User: The target is a DUF2808 domain-containing protein from Cyanobacteriota.

Target sequence: MKRLQQLSQALMAGILALGVGASAANSPSAQAVQLSGGRTSFGVPFQLGESRTTQASVRFRGATYYFTFDLPKTATQPLHRVTIQQQRGILVEFDSARTKAYLNREPKQTSKLGEVKVNPSTQEVDIVFDPPIQPGQTVTVGIGPFENPSLAGVYQFAVKAYPQGSQPQEQFLGYGPLRFFDAR

Starting binder: MSLIARMNELLERAKRAMPPEDLEEFLEAYDRLMNRVYASGDPDKEEGMRRLYREMNRLYDEYERRRR

The predicted pose of the binder on its target:
């Protein structure tokens, strides 16, 4: 892993690509064009609000993990997709069929989901909203583990949001902590 | 049984076998290797996860051998 990262960072030092470059992709101009027009963004930053679990006992079956954030009214694009990835600790396995979302802190105001994928190697949950969620709404996403982790402690989940549009620029919302306790 | 389930069984076995200080060291090694998998530019992290599992197994077996 470090090998792959270090090689990727060191490799190209841009200079070789500029030499080949005849390639505009490695020039300052090409990078500037990409930043100014090549990628779709939300246009404003926003952060994860709360994260919580419905059950905090280790090994509990049937919990739902909820992640809530506000999509700013000033966002320039609707929300198309969210990913949720546990960062460390014992990996929890998620049932994609138990994924849900609702709006404005109203569980009955469900948001329709498109495709939900769970990466079998990392358990990253990738959630499409169909239709995309409009700016100005509070979004709550729930993901369903088959079973809570077997070790007590704090588990961090990275949450990223993707705008609707071509070549979307991800927005990292932050980490959502969940704390689990030994069963009594 | 999935690779994640096998890894979790190993971590549970370590929890049962190791005193807290040794378990903490074992889990720190796990966290470092997992961070390398996540930081990889590889969109399919399956190979990285397999290497992680093998390495954690080696560390566990080494711990058991030294303790005997």
């Amino acid at each position: 892993m470090k090998r792959l990262q270090q090689l990727s960072q060191a490799l190209m030092a841009g200079i070789l690509a500029l030499g080949v470059g005849a390639s505009a992709a490695n020039s300052p101009s090409a990078q500037a064009v990409q930043l100014s027009g090549g990628r779709t963004s939300f246009g404003v930053p926003f952060q994860l609000g709360e994260s919580r679990t419905t059950q905090a006992s280790v090994r509990f079956r049937g919990a739902t993990y909820y992640f809530t954030f506000d999509l700013p009214k000033t966002a320039t694009q609707p929300l198309h997709r969210v990913t949720i990835q546990q960062q460390r600790g014992i990996l929890v396995e998620f049932d994609s069929a138990r994924t849900k979302a609702y709006l404005n802190r109203e569980p009955k105001q469900t948001s329709k989901l498109g495709e939900v994928k769970v990466n079998p190697s990392t358990q990253e949950v990738d959630i499409v909203f169909d239709p995309p969620i409009q700016p100005g709404q509070t979004v709550t996403v729930g993901i369903g583990p088959f079973e809570n982790p077997s070790l007590a402690g704090v588990y961090q989940f990275a949450v990223k949001a993707y705008p609707q549009g071509s070549q979307p620029q991800e927005q990292f919302l932050g980490y959502g902590p969940l704390r689990f306790f030994d069963a009594r | 049984m999935s690779l994640i389930a096998r890894m979790n069984e190993l971590l549970e076995r370590a929890k049962r076998a190791m005193p807290p200080e040794d378990l903490e060291e074992f889990l720190e090694a796990y966290d470092r290797l997992m961070n390398r998998v996540y930081a990889s530019g590889d969109p399919d992290k399956e190979e990285g996860m397999r290497r992680l599992y093998r390495e954690m197994n080696r560390l566990y077996d080494e711990y058991e051998r030294r303790r005997r």

Advisor: All structures and binding outcomes here are computed predictions, with nothing measured in an assay.

User: Binder N8, in helix 1, packs against target I90 and hydrogen-bonds to the L91 backbone, while binder E46, in helix 3, grazes target S121. Does N8->D + E46->R hold on as well as before?

Advisor: No, it is predicted to hold less well, with no reliable pose. Aspartate cannot donate a hydrogen bond as asparagine does, which may matter, but either replacement could be responsible.

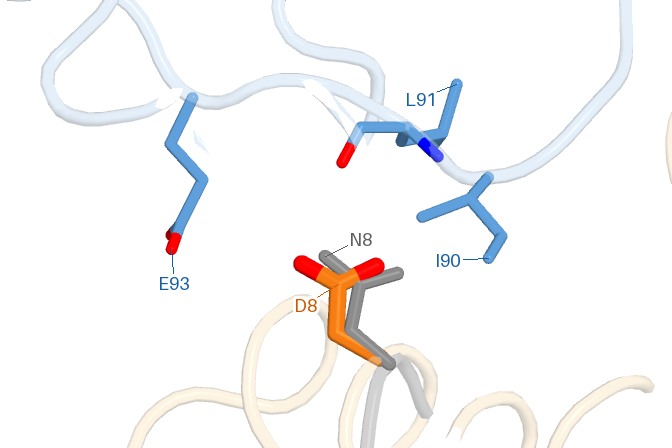
N8->D overlaid on the earlier pose near target I90, L91 and E93, with the old side chain gray, the new one orange and target residues blue. These views use one predicted model apiece and draw its polar contacts as dashes; the text counts only contacts that most of the models share.

User: In helix 2, V37 has no steady contact, while Y38 hydrogen-bonds to target Q85 and the Q86 backbone and packs against Q85, Q87 and T122. Does V37->I + Y38->R hurt binding?

Advisor: No, it is predicted to be essentially neutral. I37 stays unengaged, and R38 bonds to the target's Q86 and Q87 backbones and packs against Q87. The pose shifts and binder M49 loses target S121, so gains and losses may cancel.

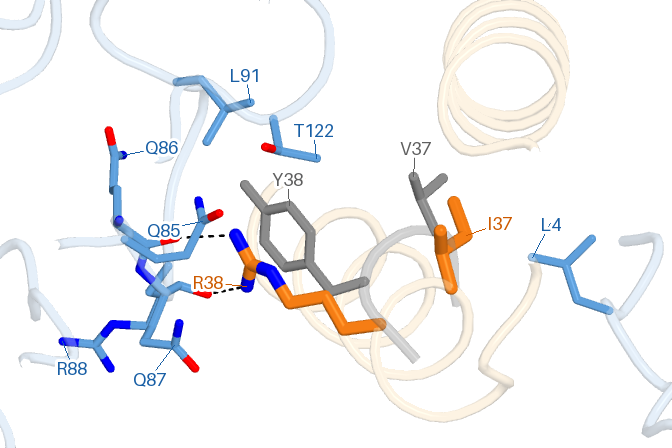
V37->I + Y38->R near target Q85, Q86, Q87 and T122.

User: Would V37->W, at that same unengaged position, mature affinity?

Advisor: No, predicted affinity stays flat. W37 reaches target L91 and T122, but the pose shifts: binder Y38 loses its Q85 hydrogen bond and T122 packing, and M49 loses S121. The bulky ring seems only to trade contacts.

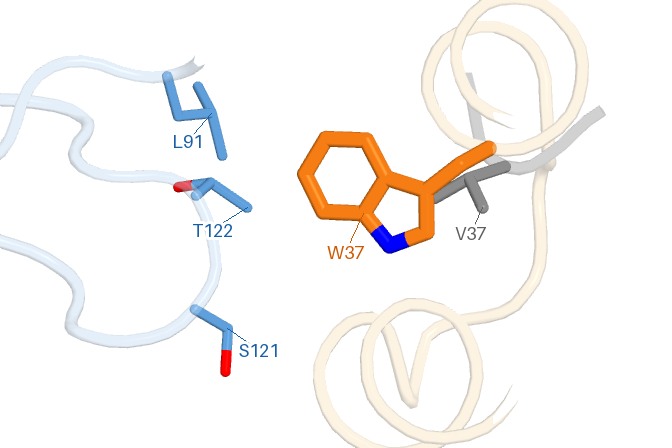
V37->W near target L91, S121 and T122, with the old binder overlaid on the new pose.

User: L33, also in helix 2, makes no steady target contact. Does L33->R keep its hold?

Advisor: Yes, and the predicted hold improves, so this becomes the parent sequence. R33 makes no steady contact either, but the pose shifts and binder M34 gains packing against target R88. The benefit is probably indirect.

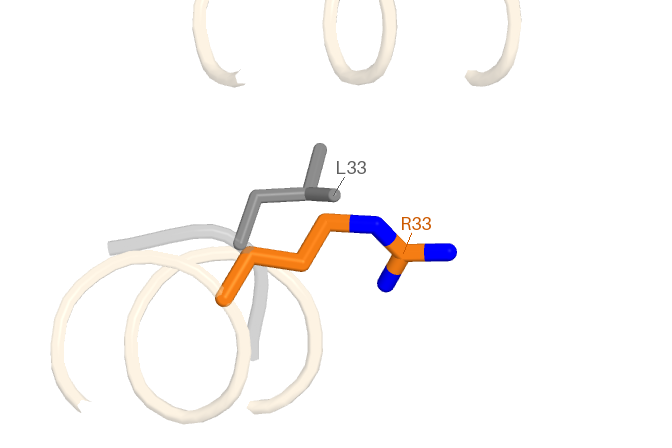
L33->R, with no target residue close enough to draw.

User: I4, in helix 1, packs against target L91, E93, S121 and Q123. Y38 now packs against Q85, Q87 and T122 and hydrogen-bonds to Q85. Before I order I4->V + Y38->L, does binding suffer?

Advisor: No, predicted binding improves greatly, and both replacements join the parent sequence. V4 and L38 keep the same packing partners, while the Q85 hydrogen bond goes. Smaller nonpolar side chains may fit more comfortably, though neither can take the credit alone.

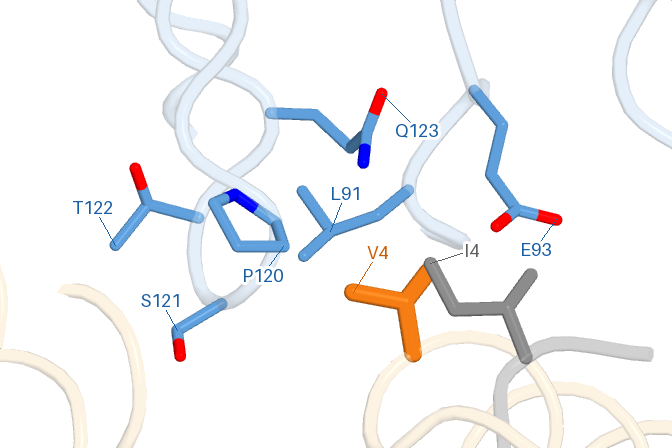
I4->V near target L91, E93, S121 and Q123.

User: V4 sits against those same four target residues. Is V4->T affinity-maturing?

Advisor: No, it erodes predicted affinity. T4 hydrogen-bonds to target Q123 and the P120 backbone but stops packing against S121. Threonine is about valine's size, so the likely cost is partly burying a hydroxyl beside L91, which the new bonds do not repay.

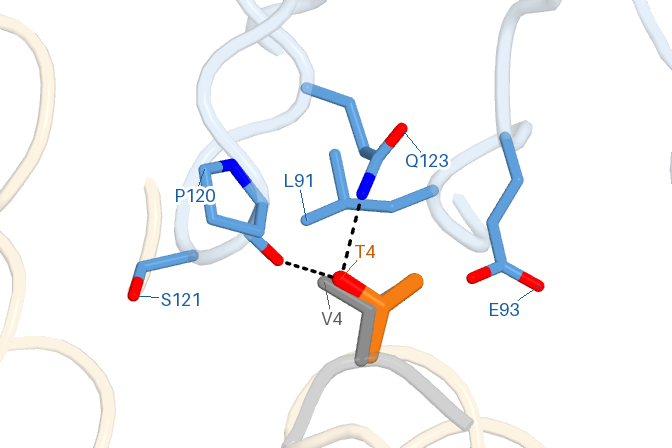
V4->T near target L91, P120, S121 and Q123.

User: M49, in helix 3, packs against target S121. Does M49->Q hold on as well?

Advisor: No, its predicted hold is far weaker. Q49 still touches S121 and bonds to its backbone, and binder E12 gains packing against target S150, but binder V4 loses S121. Methionine's nonpolar chain probably supports this patch in a way an amide cannot.

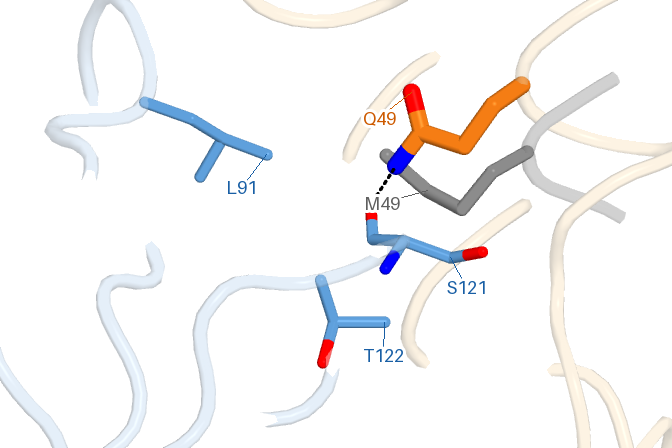
M49->Q near target L91, S121 and T122.

User: E24, in helix 2, has no steady target partner. Does E24->R hurt?

Advisor: No, the prediction is essentially neutral. R24 finds no partner either, which likely explains why reversing the charge matters little.

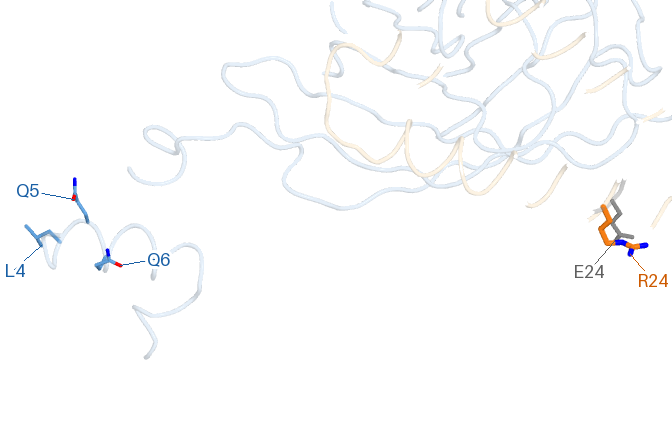
E24->R near target L4, Q5 and Q6.

User: In helix 2, M34 packs against target Q87, R88 and L91, and N35 brushes Q87. Would M34->N + N35->S mature affinity?

Advisor: No, computed affinity stays level. N34 bonds to the target's G89 backbone, S35 bonds to and packs against R88, and binder E24 and E28 form salt bridges with target R3. However, the methionine packing goes, binder N8 loses its I90 packing and L38 loses Q85. Polar gains seem to offset lost packing.

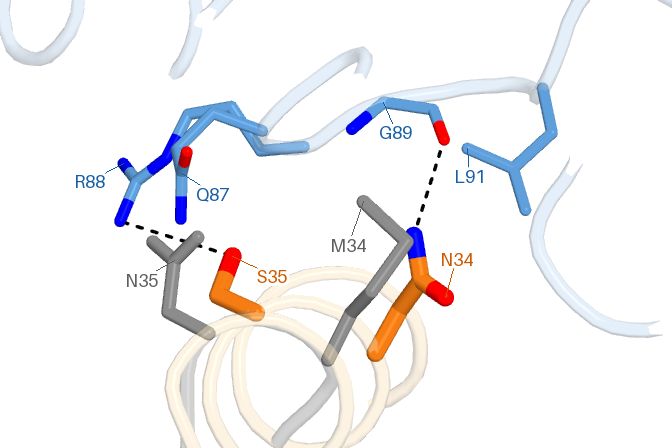
M34->N + N35->S near target Q87, R88, G89 and L91.

User: In helix 1, A5 skims target E93, while E12 forms a salt bridge with target R59 and a hydrogen bond with S150. Does A5->L + E12->D hold as well as the parent sequence?

Advisor: Yes, about as well in the prediction. L5 packs against E93, apparently to little benefit, and D12 preserves both polar contacts.

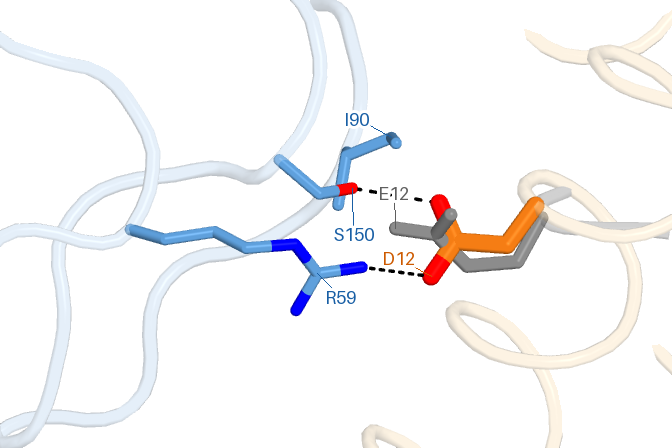
E12->D near target R59, I90 and S150.

User: E25, in helix 2, lacks steady target contacts. Would E25->R cost any binding?

Advisor: No, predicted binding hardly changes. R25 also stays unengaged, so this position seems to contribute little.

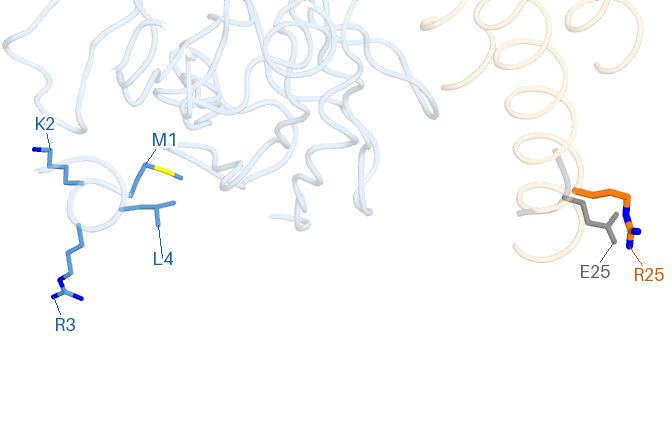
E25->R near target M1, K2, R3 and L4.

User: Does E12->D alone, shortening the partner of target R59 and S150, mature affinity?

Advisor: No, predicted affinity is flat. D12 retains the salt bridge and hydrogen bond, suggesting that either acid can reach them.

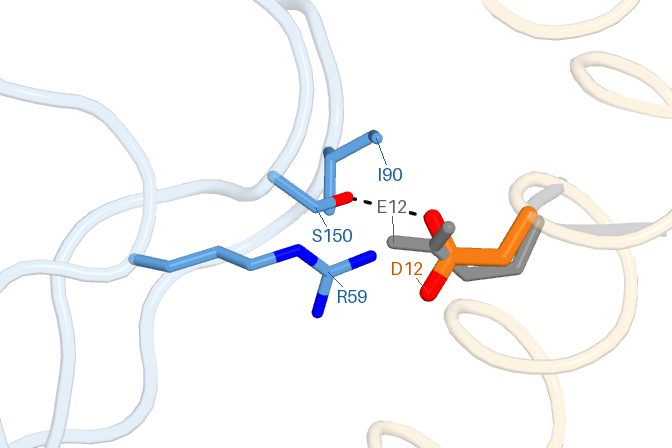
E12->D alone near target R59, I90 and S150.

User: N8 contacts target I90 and the L91 backbone, and E46 now packs against target S121. Does N8->Y + E46->D keep its grip?

Advisor: No, the predicted grip is far poorer, with no dependable pose. Tyrosine may be too bulky where asparagine meets the backbone. Both candidates that change N8 also change E46, however, so the cause remains unresolved.

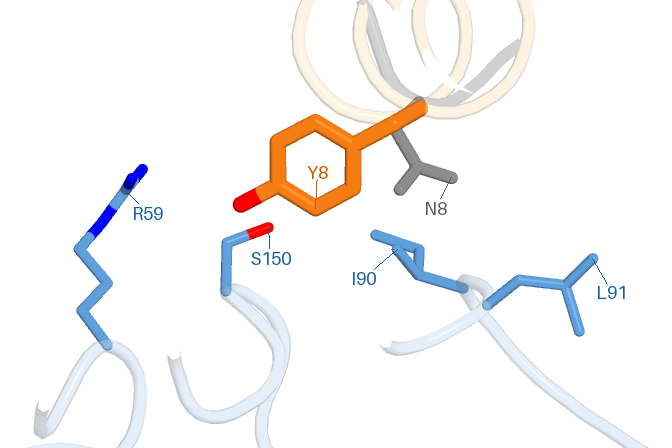
N8->Y overlaid on the earlier pose near target R59, I90, L91 and S150.

User: V4 packs against target L91, E93, S121 and Q123, and E28, in helix 2, forms a salt bridge with target R88. Does V4->I + E28->D hurt?

Advisor: No, it is modelled as essentially neutral. I4 loses S121 and D28 loses the bridge, while binder K15 gains one with target D182. Isoleucine's acceptability here hints that Y38->L drove the earlier large gain, although no candidate isolates it.

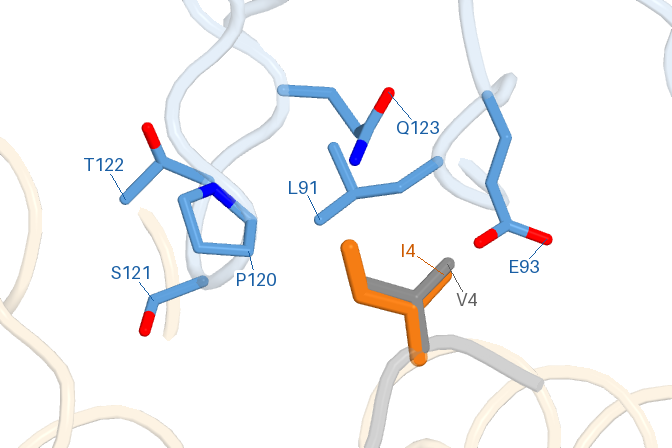
V4->I near target L91, E93, S121 and Q123.

User: V4 and M49 both pack against target S121, with V4 also covering L91, E93 and Q123. Is V4->S + M49->H affinity-maturing?

Advisor: No, predicted affinity falls sharply, and no trustworthy pose emerges. Their separate effects are unknown, but the result fits the losses with T4 and Q49: both positions seem to prefer nonpolar side chains.

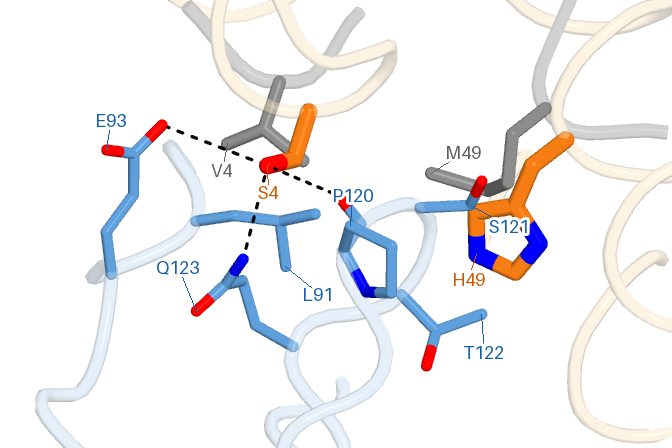
V4->S + M49->H near target L91, E93, S121 and Q123.

User: E9, in helix 1, has no steady target contact. Does E9->R hold on as well as before?

Advisor: Yes, it is predicted to hold better, and becomes the parent sequence. R9 has no steady partner, but binder E12 gains packing against target S150 and K15 forms a salt bridge with target D182. The charge reversal may help settle helix 1, though the contacts do not show how.

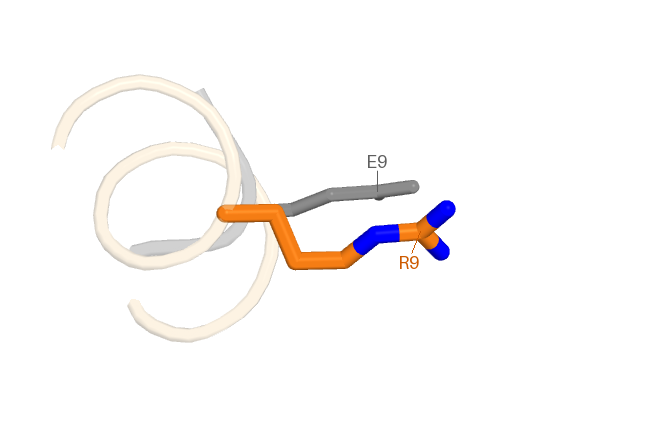
E9->R, with no target residue near enough to show.

User: Which design is best overall, and what does this target want?

Advisor: The best carries I4->V + E9->R + L33->R + Y38->L and is predicted to bind far better than the start, with a confidently modelled interface.

Final binder: MSLVARMNRLLERAKRAMPPEDLEEFLEAYDRRMNRVLASGDPDKEEGMRRLYREMNRLYDEYERRRR

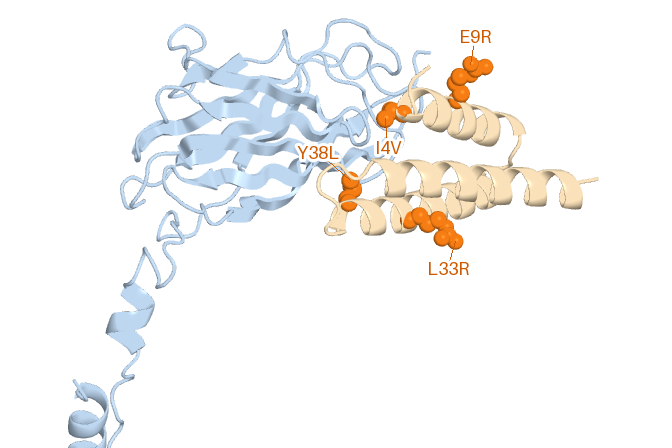
The whole final complex, with the target pale blue, the binder pale orange and side chains that differ from the start as orange spheres.

The predictions favor nonpolar packing: valine or isoleucine at binder position 4 against target L91 and Q123, methionine at 49 against S121, and probably leucine at 38 against Q85, Q87 and T122.

The target's loop from R88 to L91 offers both packing and backbone hydrogen bonds, taken up by binder N8, L11, Y30, D31 and M34, although M34 can give way in a paired polar replacement. An acid at binder position 12 suits target R59 and S150, and binder K15 pairs with target D182. Arginines at 9 and 33 appear to help indirectly.

The predictions argue against polar side chains at 4 and 49, even ones that add hydrogen bonds, and against changing N8 and E46 together. Extra bulk at 37 and charge reversals at 24 or 25 bring no predicted gain.